Side chain swaps in a nanobody against a phosphatase-like domain

The target was the beta-lactamase hydrolase-like protein phosphatase-like domain-containing protein from Alphaproteobacteria.

Target sequence, possibly a single domain: MDIRRISEDYAVSPQIAVEDVAAIKAAGFRSVVCNRPDGEDAGQPPVAAIAEAAKAAGLDFRHVPVVSGAMTMDDVTAMAAALKDLPGPVFAYCRSGTRSANLYGFIKERGL

Starting nanobody, numbered sequentially along the chain: EVQLVESGGGLVQTGDSLRLSCAASGSDLSDWIMAWFRQAPGKQRELVARVLTPRLPYYADFAKVRFTISRDTAKQTVYLQMSSLRPEDTAVYYCAVRPVFRLYWGQGTQVTVSS

Predicted starting complex, target first:
């Protein structure tokens, strides 16, 4: 599992498996956010399976999907709202972590 | 493995315009931020502008009025349209692209603005 911390409160990762959720909890995260739409790749774990595993591990979960190459200001606003609702530290993932990192960067840049 | 090729620099007069281009290859950059930086002699490299999508550009304060960043996602190319150039805009302009933590840099293109 390739965790990349951006701040004390926020880290990003490539796609995770259901089995990774226990390690995310053990690493001290309180919330998981998926920034990836279902069905991007064959064999991609459904977001519902990750959400179920997160809930079972005592983690809050939010799905804030961002279409690759088509991030909008609405996406940034939705992610900002999710991050205000969720207990930190937050673990966010997409395919490579790039969308999750960009969302956070835009949120901070815009003071959201 | 990512390659960045800058073009469009040169010697111009105060008040002129220039358009810089940077073509990226070697990876799918659809989710990568593309940016322009500049470095004047004896100064630190500074952000000029960056863009992910046309709806999410960012400009440094000195660039907001006179410069426009854009990208062509299909060609994986980022542009910097510079207008009303001043001698203080004289610098090497660098293209940069960013996945999560690593910046990839081009070789730079010189812009010289004479009085």

All structures and outcomes here were predicted, and none was measured.

The first variant changed the binder's aspartate 31 to asparagine and leucine 56 to tyrosine. Asp31, in the CDR1 loop, formed a salt bridge with the target's Arg99 and hydrogen bonds with Ser68, Gly69 and Asn102. Leu56, in CDR2, lay against target Met71, Thr72, Met73 and Phe106. The variant ranked far worse than its parent, the starting design. It had no reliable pose, so lost charge pairing was only a possible cause.

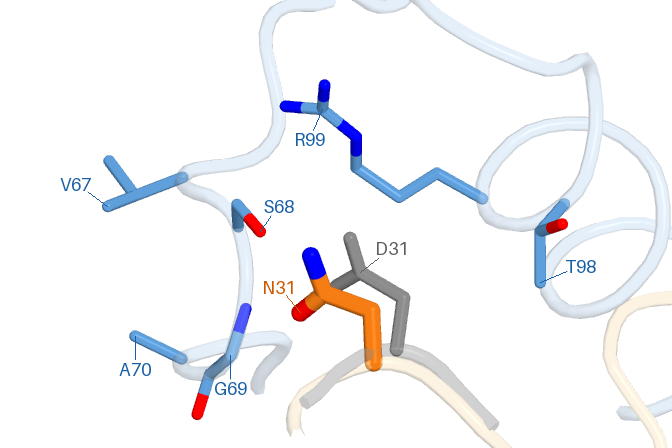
Aspartate 31 to asparagine, overlaid on the parent's pose near target Ser68 and Arg99, with the old side chain gray, the new one orange and target residues blue. The close-ups each come from a single predicted structure, whose polar contacts are dashed; the text follows the consensus of the predictions, so the two can differ.

In CDR3, phenylalanine 101 to tryptophan enlarged a ring that rested on the target's strand residues Arg4 and Ile6. The ranking was essentially unchanged, and the parent stayed. Tryptophan only grazed target Arg4 and Ser96, while binder Leu52 picked up target Asn102. The larger ring apparently offered no net advantage.

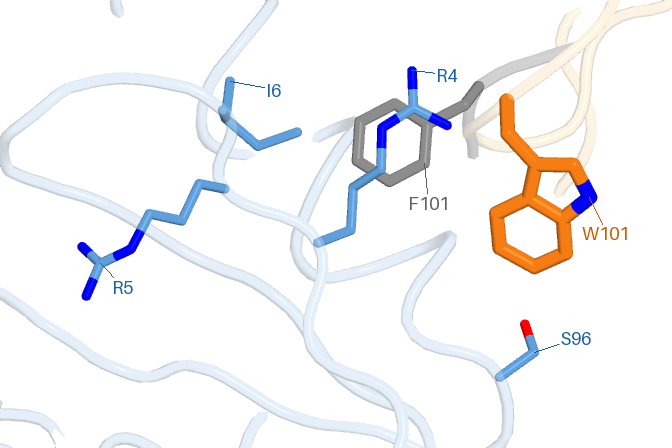
Phenylalanine 101 to tryptophan beside target Arg4, Ile6 and Ser96.

Isoleucine 33 to arginine and tyrosine 58 to glutamate put charges at binder positions that touched the target's Asn102 and Glu109, respectively. The result was a large predicted loss. No dependable pose emerged, though repulsion between the new glutamate and target Glu109 may have contributed.

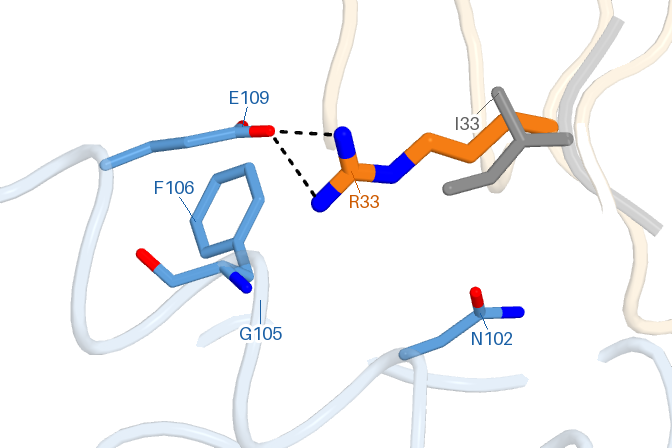
Isoleucine 33 to arginine near target Asn102, Phe106 and Glu109.

The next variant combined aspartate 31 to isoleucine, at the salt bridge to target Arg99, with proline 57 to tryptophan, where the binder just brushed target Arg110. It came out far behind in the prediction. Its placement was uncertain, but a hydrocarbon side chain cannot reproduce aspartate's polar bonds, a plausible cost.

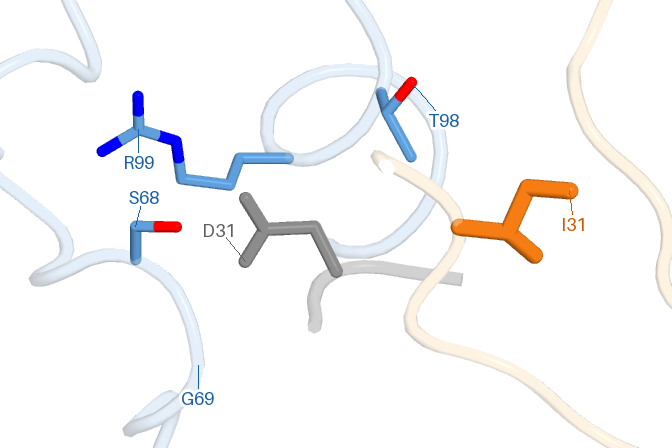
Aspartate 31 to isoleucine, overlaid on the parent's pose near target Ser68 and Arg99.

Aspartate 31 to glutamine altered the partner of target Ser68 and Arg99 with no accompanying swap. This ranked far worse and gave no trustworthy pose. Glutamine can hydrogen bond but is longer and neutral, suggesting that the site depended on aspartate's charge, its short reach, or both.

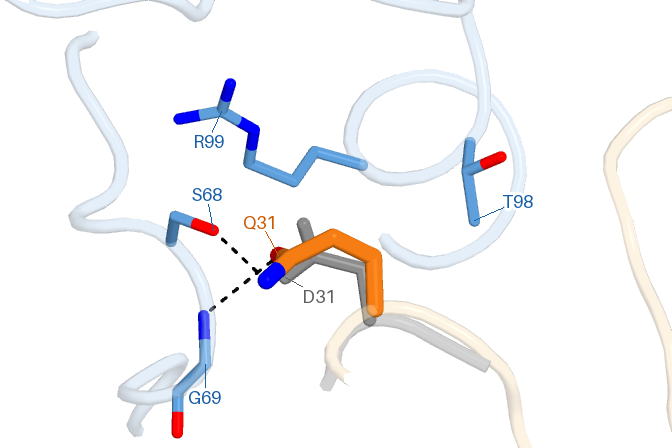
Aspartate 31 to glutamine beside target Ser68, Gly69 and Arg99.

Serine 30 to arginine came with leucine 56 to arginine. Binder Ser30 skimmed the target's Ser68 and Gly69, while Leu56 covered the patch around target Met71 and Phe106. The pair ranked worse. With the pose unresolved, one guess was that a charged group suited that greasy patch poorly.

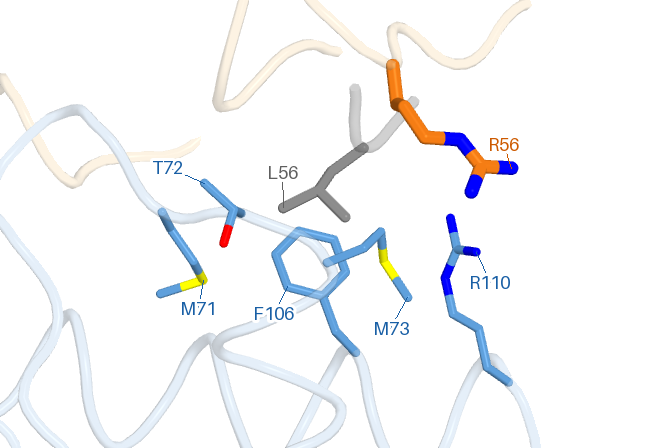
Leucine 56 to arginine near target Met71, Met73, Phe106 and Arg110.

Arginine 50 to alanine and phenylalanine 101 to serine shortened the binder's salt bridge partner for target Glu109 and its ring against target Arg4 and Ile6. A predicted loss followed, without a clear binding geometry. Losing either interaction could have been responsible.

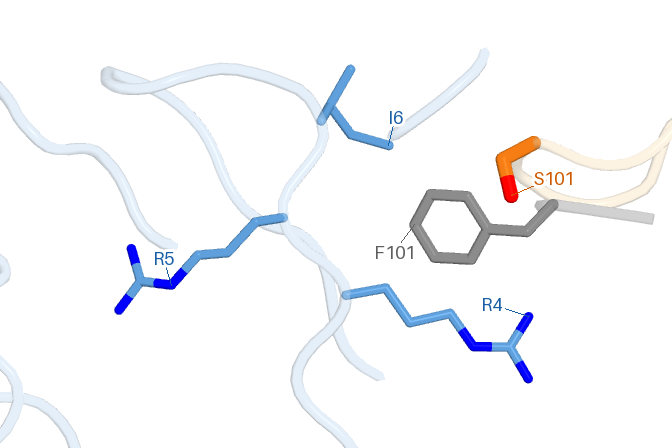
Phenylalanine 101 to serine beside target Arg4, Arg5 and Ile6.

Isoleucine 33 to threonine and phenylalanine 101 to asparagine made the binder more polar where it met target Asn102 and the Arg4 to Ile6 strand. This variant came out behind. It could not be placed reliably, although reduced nonpolar contact was a reasonable suspect.

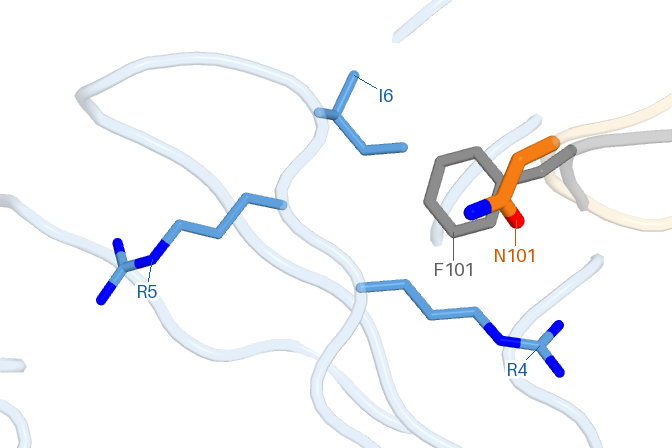
Phenylalanine 101 to asparagine beside target Arg4, Arg5 and Ile6.

Threonine 53 to arginine replaced a CDR2 residue that hydrogen bonded to the backbone of target Met71. The predicted loss was large, and the new contacts were uncertain. A long, charged side chain may have been hard to accommodate so close to the target's loop.

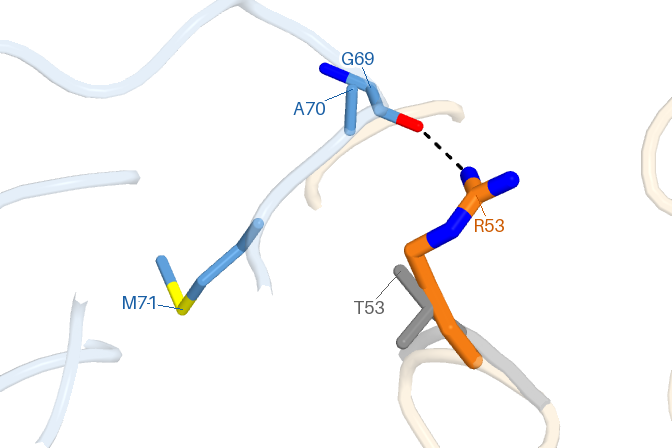
Threonine 53 to arginine near target Gly69, Ala70 and Met71.

Aspartate 31 to serine was paired with valine 100 to isoleucine. The aspartate engaged target Arg99, and the CDR3 valine sat against target Arg4, Gly97 and Thr98. Together the swaps ranked worse, leaving no firm pose. Serine's inability to form the salt bridge offered a likely explanation, though the isoleucine's effect could not be separated.

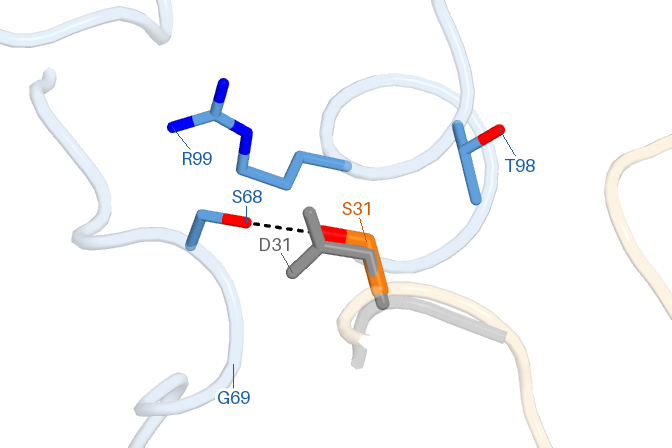
Aspartate 31 to serine beside target Ser68, Thr98 and Arg99.

Threonine 53 to histidine and phenylalanine 101 to leucine changed the binder's contacts with the target's Met71 backbone and with Arg4 and Ile6. The prediction put this variant behind the parent. There was no convincing pose to explain why.

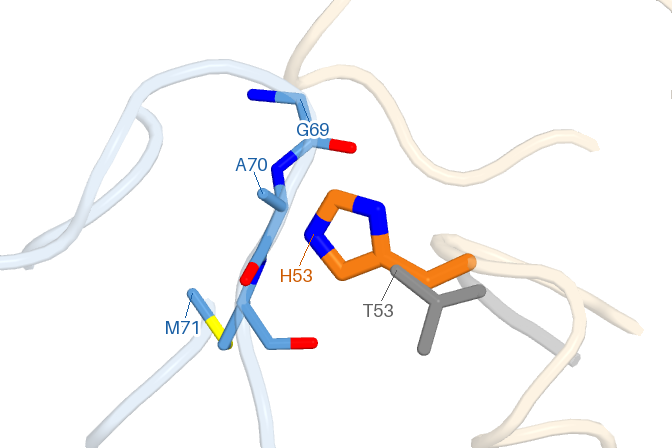
Threonine 53 to histidine near target Gly69, Ala70 and Met71.

Arginine 55 to glutamate reversed the charge of a CDR2 residue that had no consistent contact with the target. It ranked far better and became the parent. Glu55 settled against target Thr72 and hydrogen bonded to the backbone of Met73. Carboxylates suit the exposed backbone NH groups at the start of a helix, which probably explained the gain.

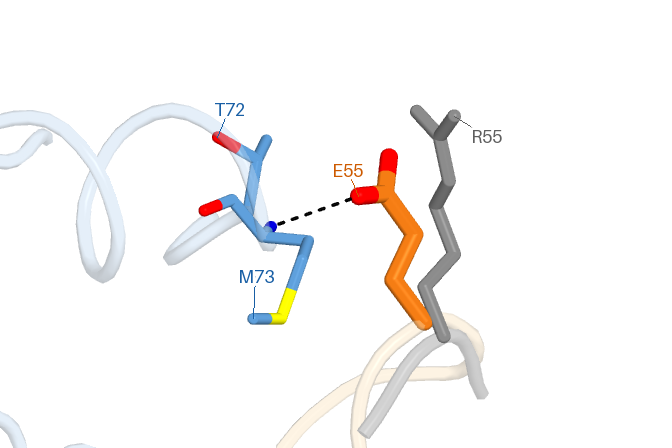
Arginine 55 to glutamate beside target Thr72 and Met73.

With Glu55 in place, aspartate 31 to leucine put a similarly sized hydrocarbon at the binder's link to target Ser68, Gly69 and Arg99. The variant fell far behind in the prediction and lacked a settled pose. The new CDR2 contact apparently could not make up for those polar bonds.

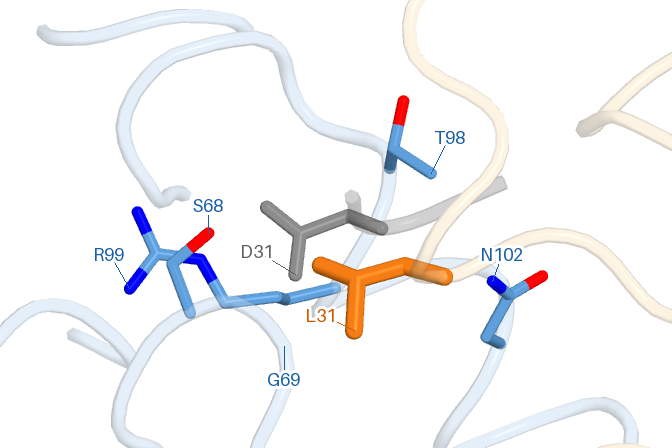
Aspartate 31 to leucine near target Ser68, Arg99 and Asn102.

Leucine 52 to tryptophan and proline 57 to aspartate came next. Binder Leu52 nestled against target Met71 and Phe106, and Pro57 lightly touched target Arg110. The pair ranked far worse. Crowding by tryptophan was conceivable, but no reliable structure supported that reading.

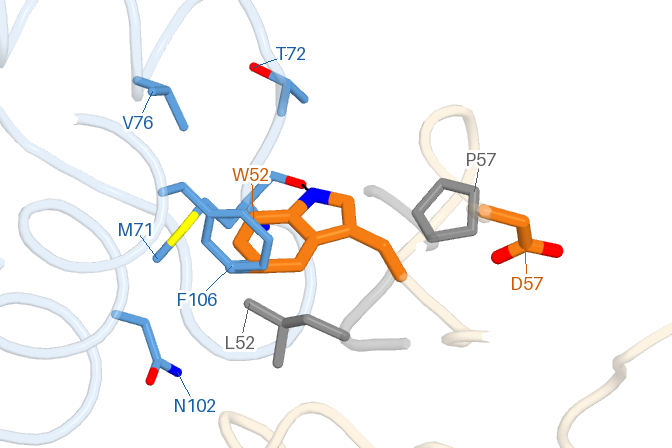
Leucine 52 to tryptophan and proline 57 to aspartate, with target Met71, Val76 and Phe106.

Isoleucine 33 to leucine reshaped a contact with target Asn102 and Phe106, while valine 100 to serine changed one with target Arg4 and Thr98. This brought a predicted loss. Both new side chains made only glancing contact, although binder Leu52 gained target Asn102. Looser packing at either position was the likely cost.

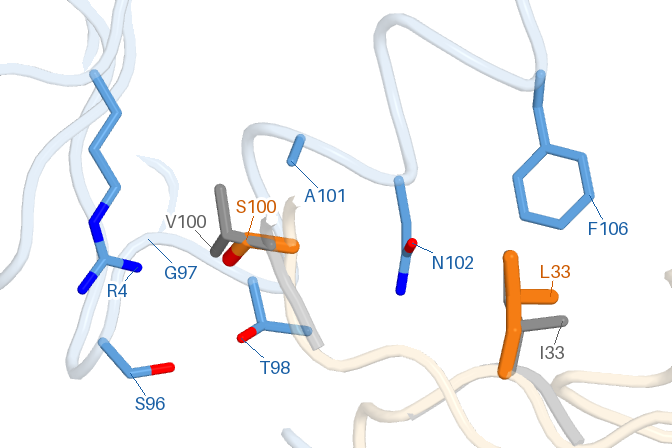
Valine 100 to serine and isoleucine 33 to leucine, with target Arg4, Thr98, Asn102 and Phe106.

Leucine 56 to phenylalanine was combined with proline 57 to threonine. In the parent, the leucine leaned on target Met71 and Phe106, and the proline grazed target Arg110. The variant came out ahead, and both swaps were kept. Phe56 spread across target Met71, Thr72, Met73, Val76 and Phe106, while Thr57 made no lasting contact.

Elsewhere, binder Glu55 gained a backbone hydrogen bond to target Arg110, and binder Val100 and Phe101 reached target Val12 and Asp2, respectively. Binder Thr53 lost its contacts with target Ala70 and Met71, including the hydrogen bond. Broader hydrophobic coverage plausibly helped, but removing proline may also have let the loop adjust.

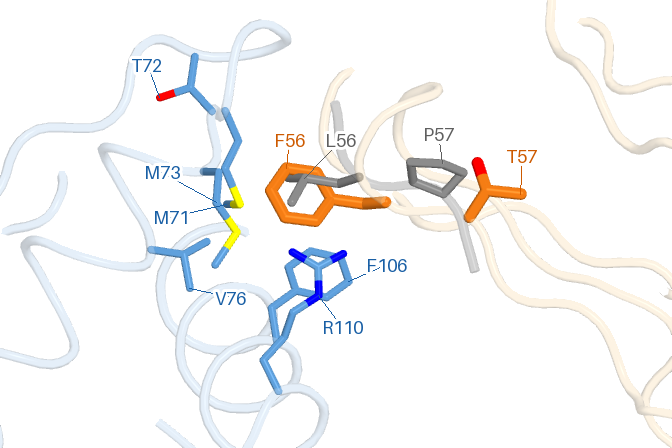
Leucine 56 to phenylalanine and proline 57 to threonine, with target Met71, Met73, Val76, Phe106 and Arg110.

Tyrosine 58 to lysine accompanied valine 100 to isoleucine. By then the tyrosine only skimmed target Glu109, while the valine touched target Arg4, Val12, Gly97 and Thr98, with a backbone hydrogen bond to Arg4. A predicted gain made this the new parent.

Ile100 traded target Arg4 for Ala101, and Lys58 still hardly reached Glu109. Binder Pro99 gained a backbone hydrogen bond to target Thr98, and Phe101 exchanged target Asp2 for Ile6. Binder Ile33 lost target Phe106, and Glu55 lost its bond to target Arg110. A snugger CDR3 seemed a likely benefit, though lysine's attraction to Glu109 could have contributed. The earlier loss with Ile100 may therefore have reflected the accompanying removal of Asp31.

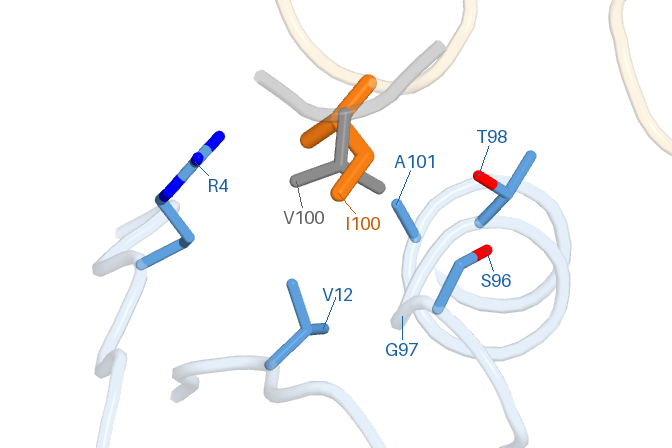
Valine 100 to isoleucine among target Val12, Gly97, Thr98 and Ala101.

Serine 30 to asparagine and isoleucine 100 to threonine altered a light contact with target Ser68 and Gly69 and a close one with target Val12, Gly97, Thr98 and Ala101. The variant ranked worse. Asn30 remained peripheral and Thr100 only brushed its site, suggesting that lost nonpolar packing outweighed new contacts from binder Asp28 to target Ser96 and from binder Ile33 to target Phe106.

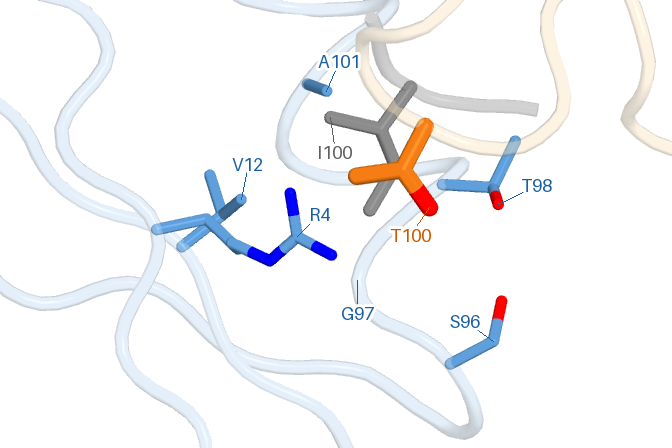
Isoleucine 100 to threonine among target Val12, Thr98 and Ala101.

Leucine 52 to valine and isoleucine 100 to valine each trimmed a carbon, one against target Met71 and Phe106, the other in the site around target Val12. The predicted loss was large. Val52 retained only target Phe106, Val100 touched target Arg4 and Ala101, and binder Pro99 lost its bond to target Thr98. Since valine had served at position 100 in earlier parents, shortening Leu52 may have mattered considerably, but neither swap was isolated.

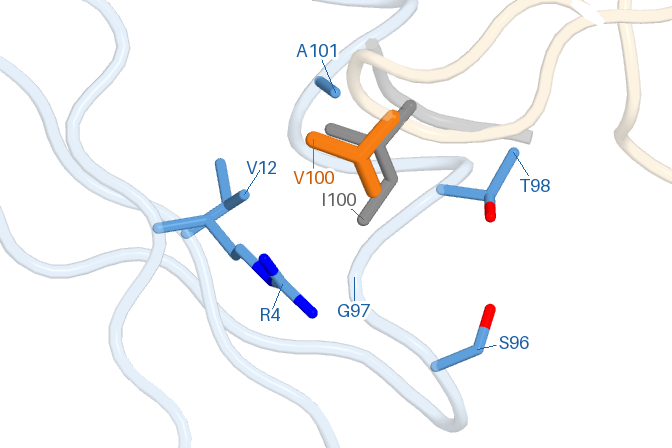
Isoleucine 100 to valine among target Arg4, Val12, Thr98 and Ala101.

The best design carried arginine 55 to glutamate, leucine 56 to phenylalanine, proline 57 to threonine, tyrosine 58 to lysine and valine 100 to isoleucine. It ranked far better than the start, with a confidently predicted interface.

Final sequence: EVQLVESGGGLVQTGDSLRLSCAASGSDLSDWIMAWFRQAPGKQRELVARVLTPEFTKYADFAKVRFTISRDTAKQTVYLQMSSLRPEDTAVYYCAVRPIFRLYWGQGTQVTVSS

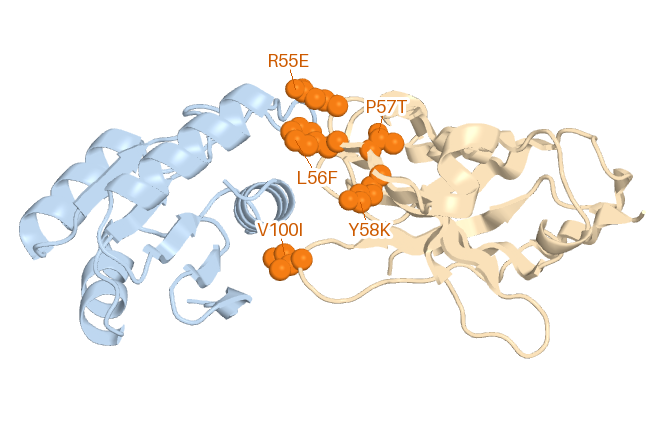
The final complex, with the target pale blue, the binder pale orange and the side chains that differ from the start as orange spheres.

Against this target, the predictions favored acidic anchors alongside closely fitted hydrophobic side chains. Binder Asp31 paired with target Arg99 and the Ser68 loop, and every variant replacing it fell behind. Glu55, facing the target's Met73 backbone, gave the only gain traceable to a single swap. The preferred binder placed Leu52 and Phe56 on the target's Met71 and Phe106 patch, Ile100 against target Val12 and Ala101, and an aromatic ring at position 101 near target Arg4. It also retained Ile33 against target Asn102 and Arg50 opposite target Glu109.

The predictions argued against neutral replacements for Asp31 and against arginine at binder position 53. More tentatively, because the swaps came in pairs, they disfavored resizing Leu52, putting a positive charge at 33 or 56, and using small polar side chains at 100 or 101.